The target is a UPF0033 domain-containing protein from Asaia.

Target sequence: MSVQIIDITDKTCPMTTVYVRLALDRSQIGQDLVVLLRGEETRRNVLTLLETLGQKAEWEVAENPVESDYRIALCKS

Starting antibody Fv, numbered sequentially along each chain: VH: QITLKESGPTLVKPTQTLTLTCTFSGFDVSKTIWRISWIRQPPGKALEWLASIAFNDKKYYNPSLKSRLTVTKDTSKNQVVLTMTNMDPVDTATYYCARLFLTIIRYWGQGTLVTVSS VL: DIQMTQSPSSLSTSVGDRVTITCRASQDIYNYLAWYQQKPGKAPKLLIYDATNLRSGVASRFSGSGSGTDFTFTISSLQPEDVATYFCQQYDDYPFTFGQGTKLEIK

In silico complex, binder last:
Amino acid sequence: MSVQIIDITDKTCPMTTVYVRLALDRSQIGQDLVVLLRGEETRRNVLTLLETLGQKAEWEVAENPVESDYRIALCKS
Amino acid sequence: QITLKESGPTLVKPTQTLTLTCTFSGFDVSKTIWRISWIRQPPGKALEWLASIAFNDKKYYNPSLKSRLTVTKDTSKNQVVLTMTNMDPVDTATYYCARLFLTIIRYWGQGTLVTVSS
Amino acid sequence: DIQMTQSPSSLSTSVGDRVTITCRASQDIYNYLAWYQQKPGKAPKLLIYDATNLRSGVASRFSGSGSGTDFTFTISSLQPEDVATYFCQQYDDYPFTFGQGTKLEIK
């Protein structure tokens, strides 16, 4: 099963959470998703959005900093 | 720090059922998207993926072994259990449990050698 | 099932040499490919994921390249502690499958 990438590394508030919500709304239940993002505040805002939407998620510091600062993983439920 | 440890018998007889337990810690099982995989390695041979179970109870089995495998979870004990029926000497291997970040194996247990002989 | 063909099966070379190991997938797996190091009696250690991403804490002499069906793992300058078996794994589709491994030794 492929992982859908949601790249918001070039977005700023409020577009960061808007893009994540749009991509999540279009995803099928059971779809694996990874959000690529920059900045601690964006990470907190996206995690808060996902918690509000009832989506369990996990995050890590990105090991490739050219790609992103953080990765947030979830499985659409 | 995330840790995993396999436990169970180290010697079983042919035809018996093997039950292995993976006990894990270092993450909040109620709030994360965890997945645990079971993987085995016969001595001197390649690794073989057996089964996976996710936080939402979704289960995946290696089709070549599916009739013999059952994977379950007990989140209250931070445990995943693998059951493999009708053991044979060819099933002698080191059995690992591993934790994934989505589909990528990030953390391995130390492994437990299971020998199948009479 | 996706077959992973790894070569060479063994390799003996000198400290300081460049080491190259390849994996070929039987179908397009995009970049869903990991490389592991395994020393005798130990669990595998993830070195590289998504074909090219070096895991945090892994020495910079290790690298990966490729996409699709052909993948390469490189040690730029072999060190004595790199004696191990190396193998690839695809995670594009179930069942997850592993290369048969490359046993690396020092002359």
């Amino acid at each position: 099963m492929s992982v859908q990438i949601i790249d918001i590394t070039d977005k700023t508030c409020p577009m960061t959470t808007v893009y994540v919500r749009l991509a999540l709304d279009r995803s099928q239940i059971g779809q694996d998703l990874v959000v690529l993002l920059r900045g601690e505040e964006t990470r907190r805002n996206v995690l808060t959005l996902l918690e509000t939407l009832g989506q369990k998620a996990e995050w890590e510091v990105a090991e490739n900093p050219v790609e992103s600062d953080y990765r947030i993983a979830l499985c659409k439920s | 720090q995330i840790t995993l440890k396999e436990s169970g018998p180290t010697l079983v007889k042919p035809t018996q059922t093997l039950t292995l337990t993976c006990t894990f810690s270092g993450f909040d099982v109620s709030k994360t998207i965890w997945r645990i995989s079971w993987i085995r390695q016969p001595p001197g041979k390649a690794l073989e993926w057996l089964a996976s179970i996710a936080f939402n109870d979704k289960k995946y089995y290696n089709p070549s072994l599916k009739s013999r495998l059952t994977v379950t979870k007990d989140t209250s004990k931070n445990q995943v259990v693998l059951t493999m029926t009708n053991m044979d000497p060819v099933d002698t291997a080191t059995y690992y449990c591993a934790r994934l970040f989505l589909t990528i194996i990030r953390y391995w247990g130390q492994g437990t050698l299971v020998t199948v002989s009479s | 099932d996706i077959q992973m063909t790894q070569s060479p099966s063994s390799l003996s070379t000198s400290v300081g040499d460049r080491v190259t190991i390849t994996c070929r997938a039987s179908q397009d797996i995009y970049n869903y490919l990991a490389w592991y190091q395994q020393k005798p009696g130990k669990a595998p250690k993830l070195l590289i994921y998504d074909a090219t991403n070096l895991r945090s804490g892994v020495a910079s002499r290790f690298s990966g390249s490729g996409s699709g069906t052909d993948f390469t793992f490189t040690i730029s300058s072999l060190q004595p502690e790199d004696v191990a078996t190396y193998f690839c794994q695809q995670y594009d589709d179930y069942p997850f499958t592993f290369g048969q491994g490359t046993k690396l030794e020092i002359k």

All structures and binding outcomes here are computed predictions, and none rests on an experiment.

## Round 1: VL 92

The change is VL Asp92 to Met, in CDR-L3, where the aspartate shares a backbone-to-backbone hydrogen bond with target Met1. It likely disfavors complex formation, so the starting design remains the incumbent. The variant has no reliable placement on the target. A backbone contact does not explain why the side chain matters.

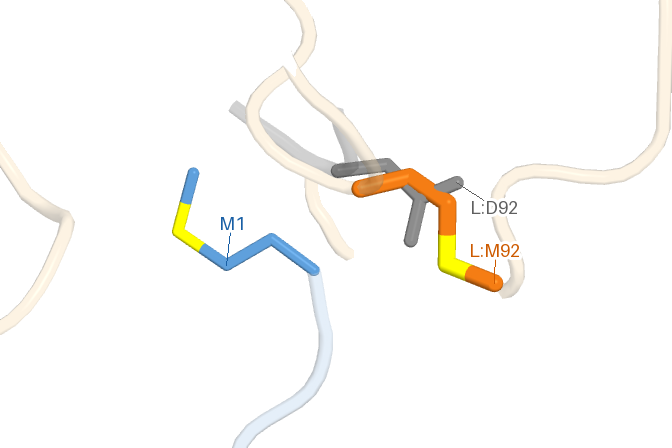
VL Asp92 to Met beside target Met1, with the old side chain in gray, the new one in orange and the target residue in blue. Each close-up shows one of several predicted models, with close polar atoms joined by dashes; the text goes by what most predictions agree on, which may be fewer bonds.

## Round 2: VH 55 and VH 106

VH Phe55 to Leu comes with VH Arg106 to Tyr. The CDR-H2 phenylalanine rests against target Lys56 and Cys75, while the CDR-H3 arginine forms a salt bridge with target Glu60, close to the like charge of target Arg71. In terms of predicted binding, the pair is a step backward from the incumbent. No dependable complex emerges. Losing the ring, the charge or both could be responsible.

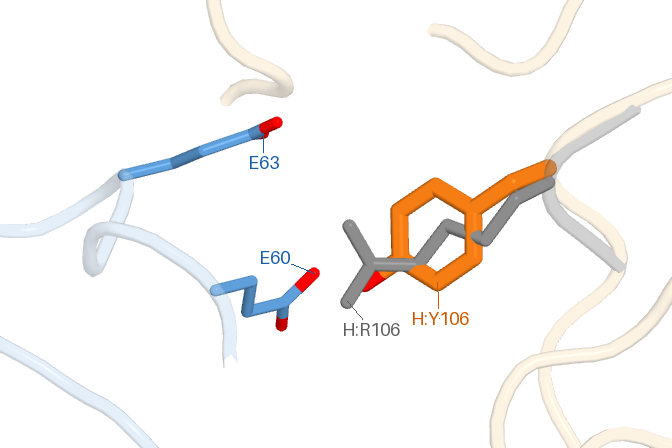
VH Arg106 to Tyr, overlaid on the earlier design's pose, with target Glu60 and Glu63.

## Round 3: VH 33

VH Ile33 to Pro alters a CDR-H1 residue lying against target Lys56, Ala73 and Leu74. Our model estimates that the change boosts binding, and the variant becomes the incumbent. Proline keeps target Lys56 and Leu74, gives up Ala73 and adds Ala57 and Glu58. Meanwhile, VH Leu102 trades target Val3 for Val34. Proline restricts the backbone, which may hold the loop in a shape suited to this surface.

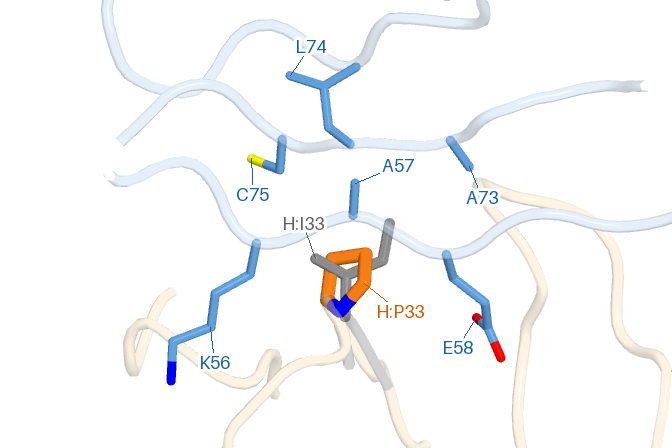
VH Ile33 to Pro among target Lys56, Ala57, Glu58, Ala73 and Leu74.

## Round 4: VL 91 and VL 94

CDR-L3 receives VL Tyr91 to Gly and VL Tyr94 to Ser. The first tyrosine has no lasting target contact, and the second leans on target Met1. Evaluated computationally, the pair hurts binding severely and is dropped. The binding mode becomes uncertain, perhaps because removing two rings and introducing a flexible glycine leaves the loop poorly supported.

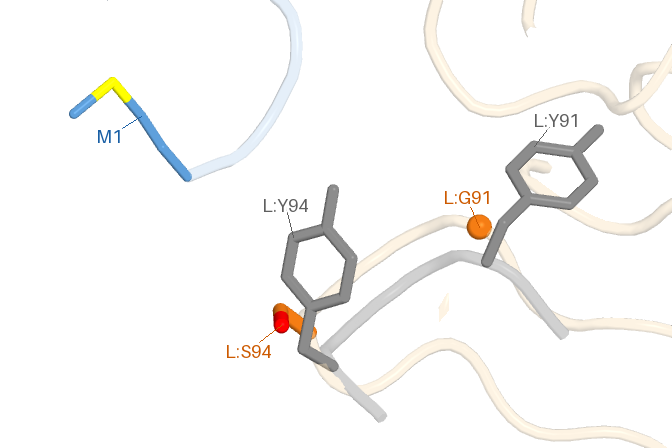
VL Tyr91 to Gly and VL Tyr94 to Ser, with target Met1.

## Round 5: VH 102

VH Leu102 to Phe enlarges a CDR-H3 residue seated on the target's strands at Val34 and Ala73. The change likely disfavors complex formation strongly, so leucine stays. The ring keeps both contacts and adds target Asp32, Leu33 and Leu74. These contacts do not explain the loss, although the ring may be too bulky for the space.

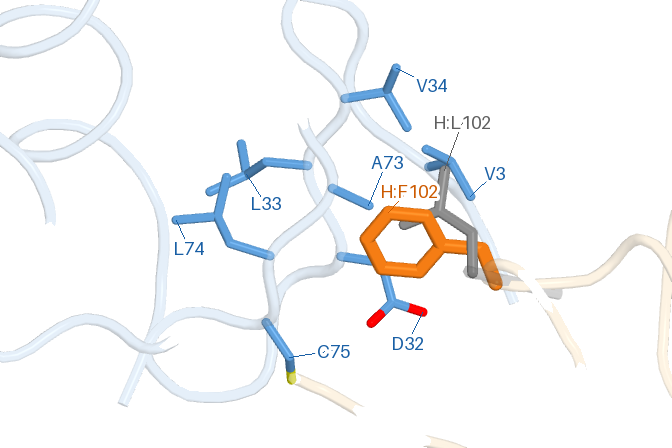
VH Leu102 to Phe against target Asp32, Leu33, Val34, Ala73 and Leu74.

## Round 6: VH 33 and VL 56

VH Pro33 to Val accompanies VL Ser56 to His. The proline touches target Lys56, Ala57, Glu58 and Leu74, and the CDR-L2 serine meets target Glu63 through packing and a backbone hydrogen bond. For modelled binding, this is a large step backward from the incumbent. Histidine preserves the serine's contacts, whereas valine loses target Glu58. That points toward the missing proline, but histidine may also contribute.

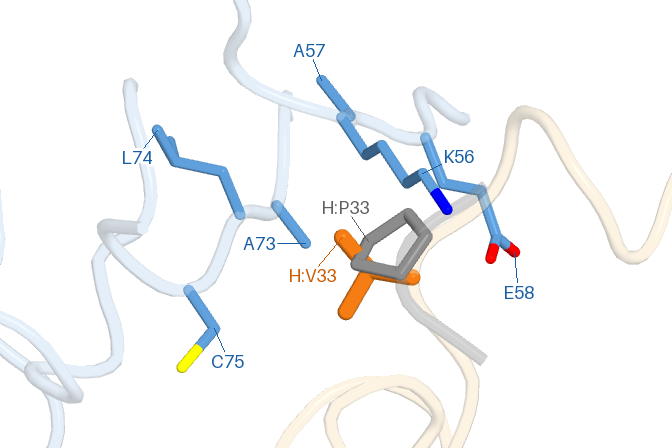
VH Pro33 to Val with target Lys56, Ala57, Glu58 and Leu74.

## Round 7: VH 33 and VL 54

VH Pro33 to Ile is paired with VL Leu54 to Asn. The proline covers target Lys56 through Glu58 and Leu74, while the CDR-L2 leucine only grazes target Glu63. Our model estimates that the pair diminishes binding, and neither change is kept. Asparagine stays peripheral, and isoleucine exchanges target Ala57 and Glu58 for Ala73. This reversal of round 3 probably accounts for at least part of the loss.

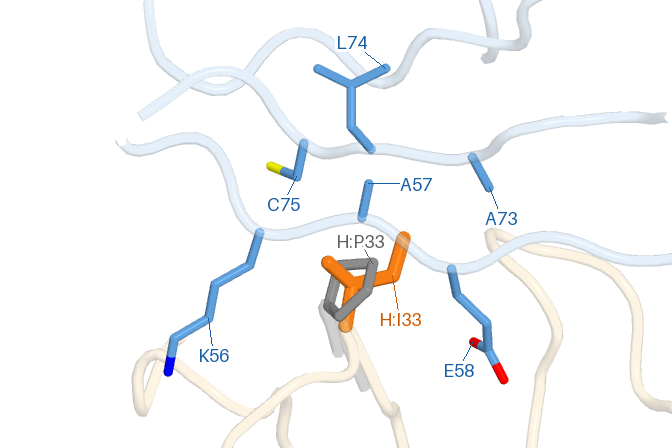
VH Pro33 to Ile with target Lys56, Ala57, Glu58, Ala73 and Leu74.

## Round 8: VL 94

VL Tyr94 to Val replaces the ring resting on target Met1. In the computed evaluation, it neither helps nor hurts binding, and the incumbent keeps tyrosine. Valine scarcely reaches target Met1, while VL Tyr32 picks up target Ser2. Either the ring contributes little or the new contact compensates.

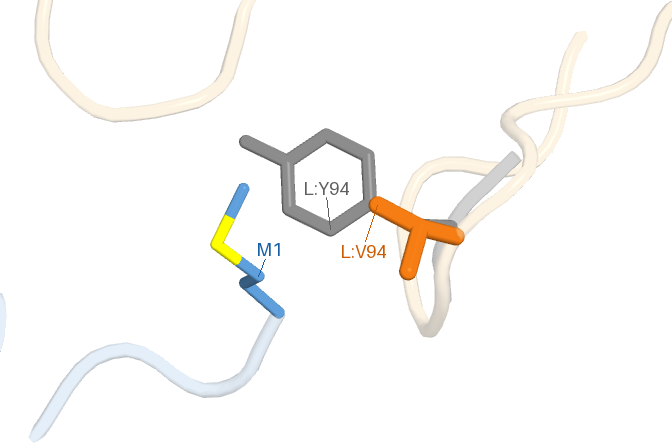
VL Tyr94 to Val next to target Met1.

## Round 9: VH 101 and VL 94

The changes are VH Phe101 to Asp and VL Tyr94 to Asn. The CDR-H3 phenylalanine lies across target Glu58, Glu60 and Ala73, and the tyrosine contacts target Met1. Together they likely disfavor complex formation by a wide margin, and both are discarded. The model finds no convincing bound arrangement. Putting a carboxylate beside two glutamates is the more plausible cause, though it is not tested alone.

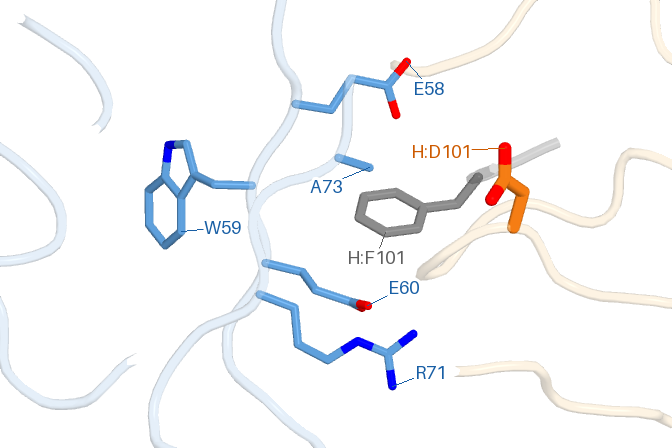
VH Phe101 to Asp with target Glu58, Glu60, Arg71 and Ala73.

## Round 10: VH 58

VH Lys58 to Tyr affects a CDR-H2 residue that just brushes target Gly30. In terms of expected binding, it is a step down from the incumbent, so lysine stays. Tyrosine makes fuller contact with target Gly30, which leaves the decline unexplained.

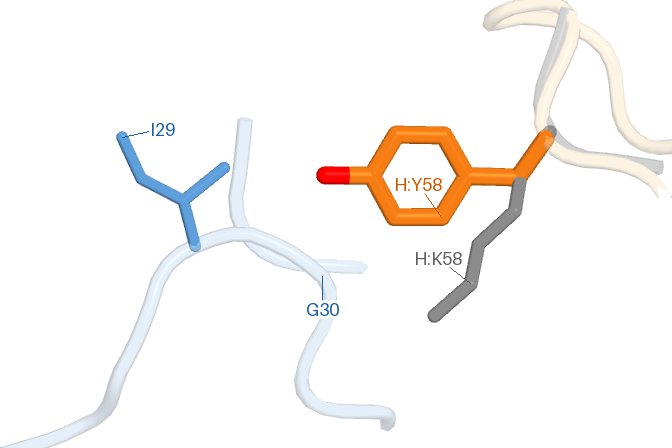
VH Lys58 to Tyr near target Ile29 and Gly30.

## Round 11: VH 30 and VL 53

VH Ser30 to Glu joins VL Asn53 to Ile. The CDR-H1 serine makes a backbone hydrogen bond to target Lys56, and the CDR-L2 asparagine touches target Asn64. Our model estimates that the pair strengthens binding, and both changes enter the incumbent.

Glutamate keeps the backbone bond, and isoleucine spans target Glu63 and Asn64. Target Glu63 also gains a hydrogen bond from VL Ser56, but loses a salt bridge to VH Arg106 present in the previous incumbent. Broader packing on this target loop may help, as may a negative charge near target Lys56, but their effects cannot be separated.

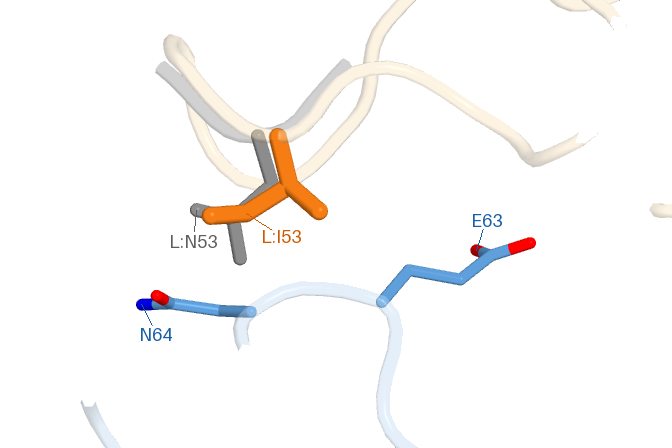
VL Asn53 to Ile beside target Glu63 and Asn64.

## Round 12: VH 55 and VH 101

VH Phe55 to Met and VH Phe101 to Tyr alter two rings, the first on target Lys56 and Cys75, the second on target Glu58, Glu60 and Ala73. When binding is modelled, the pair hurts it greatly, and the incumbent stands. No trustworthy pose results. Methionine may lack the needed flat surface, or the tyrosine hydroxyl may fit poorly beside the glutamates.

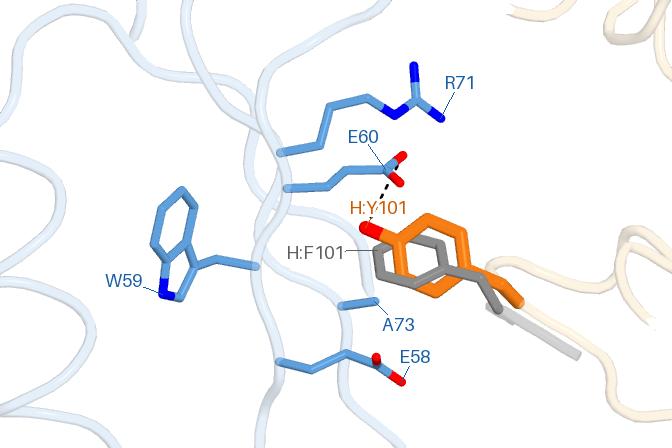
VH Phe101 to Tyr with target Glu58, Glu60, Arg71 and Ala73.

## Round 13: VH 55

VH Phe55 to Tyr adds a hydroxyl to the ring that contacts target Lys56 and Cys75. It likely disfavors complex formation and is not carried forward. Tyrosine stays on target Lys56 but replaces the packing against Cys75 with a hydrogen bond to its backbone. Nonpolar contact seems to be worth more here than that bond.

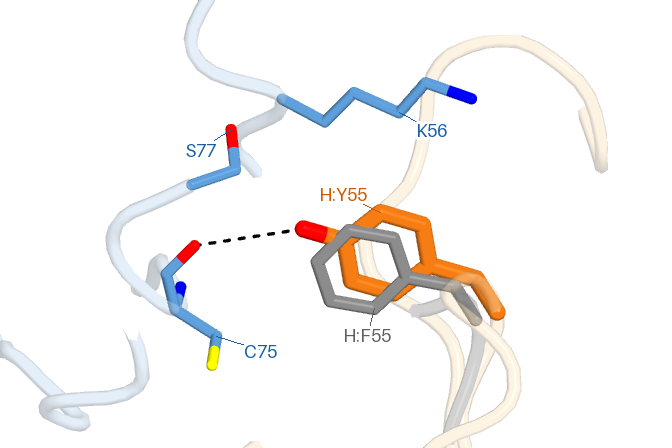
VH Phe55 to Tyr with target Lys56, Cys75 and Ser77.

## Round 14: VH 106

VH Arg106 to Lys swaps the positive side chain that pairs with target Glu60 and sits near target Arg71. In terms of predicted binding, it improves on the incumbent and is adopted. Lysine forms salt bridges with both target Glu60 and Glu63, and the close approach to Arg71 disappears. Its compact charged tip probably reaches both acids with less repulsion.

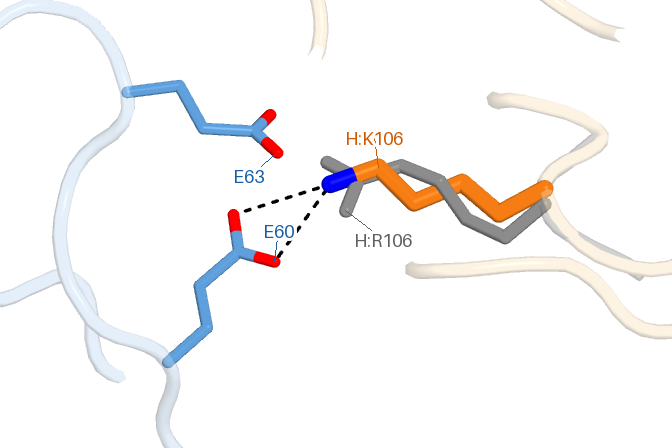
VH Arg106 to Lys with target Glu60 and Glu63.

## Round 15: VL 49 and VL 55

VL Tyr49 to Phe comes with VL Arg55 to Lys. The framework tyrosine lies against target Glu63 and hydrogen-bonds to it, while the CDR-L2 arginine only skims that residue. Our model estimates that the pair weakens binding, so both are set aside.

Phenylalanine keeps the packing but cannot make the hydrogen bond. Target Glu63 also loses its salt bridge with VH Lys106, along with packing and a hydrogen bond from VL Ser56. The hydroxyl may position this glutamate for its other partners, although the VL 55 change could share the blame.

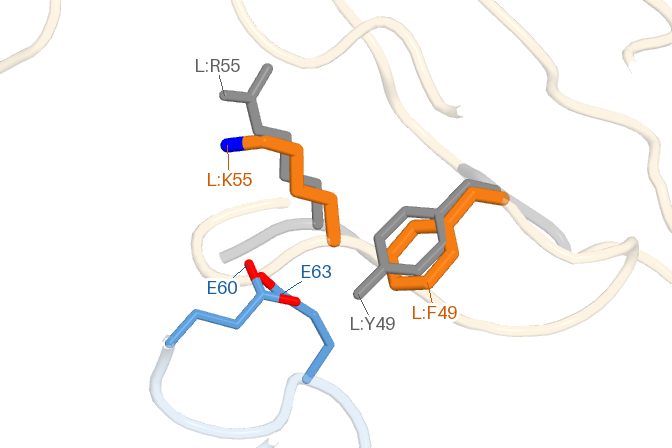
VL Tyr49 to Phe and VL Arg55 to Lys, with target Glu60 and Glu63.

## Round 16: VL 53

VL Ile53 to Tyr replaces the side chain covering target Glu63 and Asn64. On evaluation, it is predicted to hurt binding, and isoleucine stays. Tyrosine leaves both residues for target Glu67, where it packs and forms a hydrogen bond. The longer side chain apparently trades a better site for a poorer one.

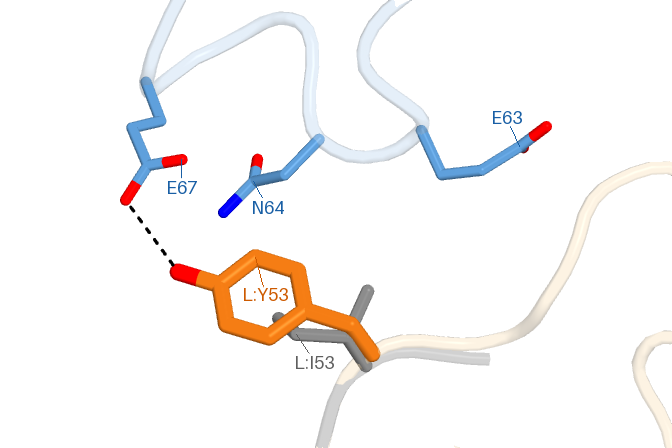
VL Ile53 to Tyr with target Glu63, Asn64 and Glu67.

## What this target wants

The best design overall is the round 14 variant, with predicted binding far better than the start's. It carries VH Ser30 to Glu, VH Ile33 to Pro, VH Arg106 to Lys and VL Asn53 to Ile.

Final sequence: VH: QITLKESGPTLVKPTQTLTLTCTFSGFDVEKTPWRISWIRQPPGKALEWLASIAFNDKKYYNPSLKSRLTVTKDTSKNQVVLTMTNMDPVDTATYYCARLFLTIIKYWGQGTLVTVSS VL: DIQMTQSPSSLSTSVGDRVTITCRASQDIYNYLAWYQQKPGKAPKLLIYDATILRSGVASRFSGSGSGTDFTFTISSLQPEDVATYFCQQYDDYPFTFGQGTKLEIK

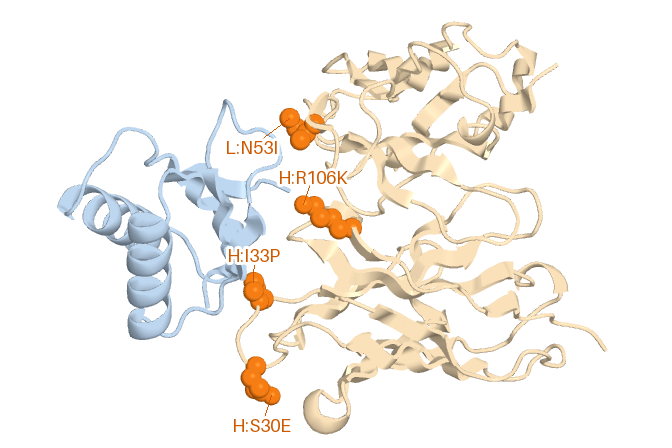
The whole final complex, with the target in pale blue, the binder in pale orange and side chains that differ from the start as orange spheres.

The predictions favor closely fitted nonpolar side chains on the target's strands and adjoining loop: proline at VH 33, phenylalanine at VH 55 and VH 101, and leucine at VH 102. Support for VH Phe101 comes only from its contacts and from paired changes. VH Glu30 and Lys31 add backbone hydrogen bonds to target Lys56 and Ala57.

They also favor positive partners for the target's acids. VH Arg35 meets target Asp32 and VH Arg99 meets target Glu58, though neither arginine is varied. Lysine is preferred at VH 106, where it bridges target Glu60 and Glu63. The best design surrounds target Glu63 further with hydrogen bonds from VL Tyr49 and Ser56 and packing from VL Ile53.

The predictions argue against larger aromatics at VH 58, VH 102 and VL 53, a hydroxyl at VH 55, and methionine at VL 92. Paired changes also caution against an acid at VH 101, removing the VL Tyr49 hydroxyl, or stripping the rings from VL 91 and VL 94 together. On this surface, modelled binding rewards matched shape and charge more than added contact.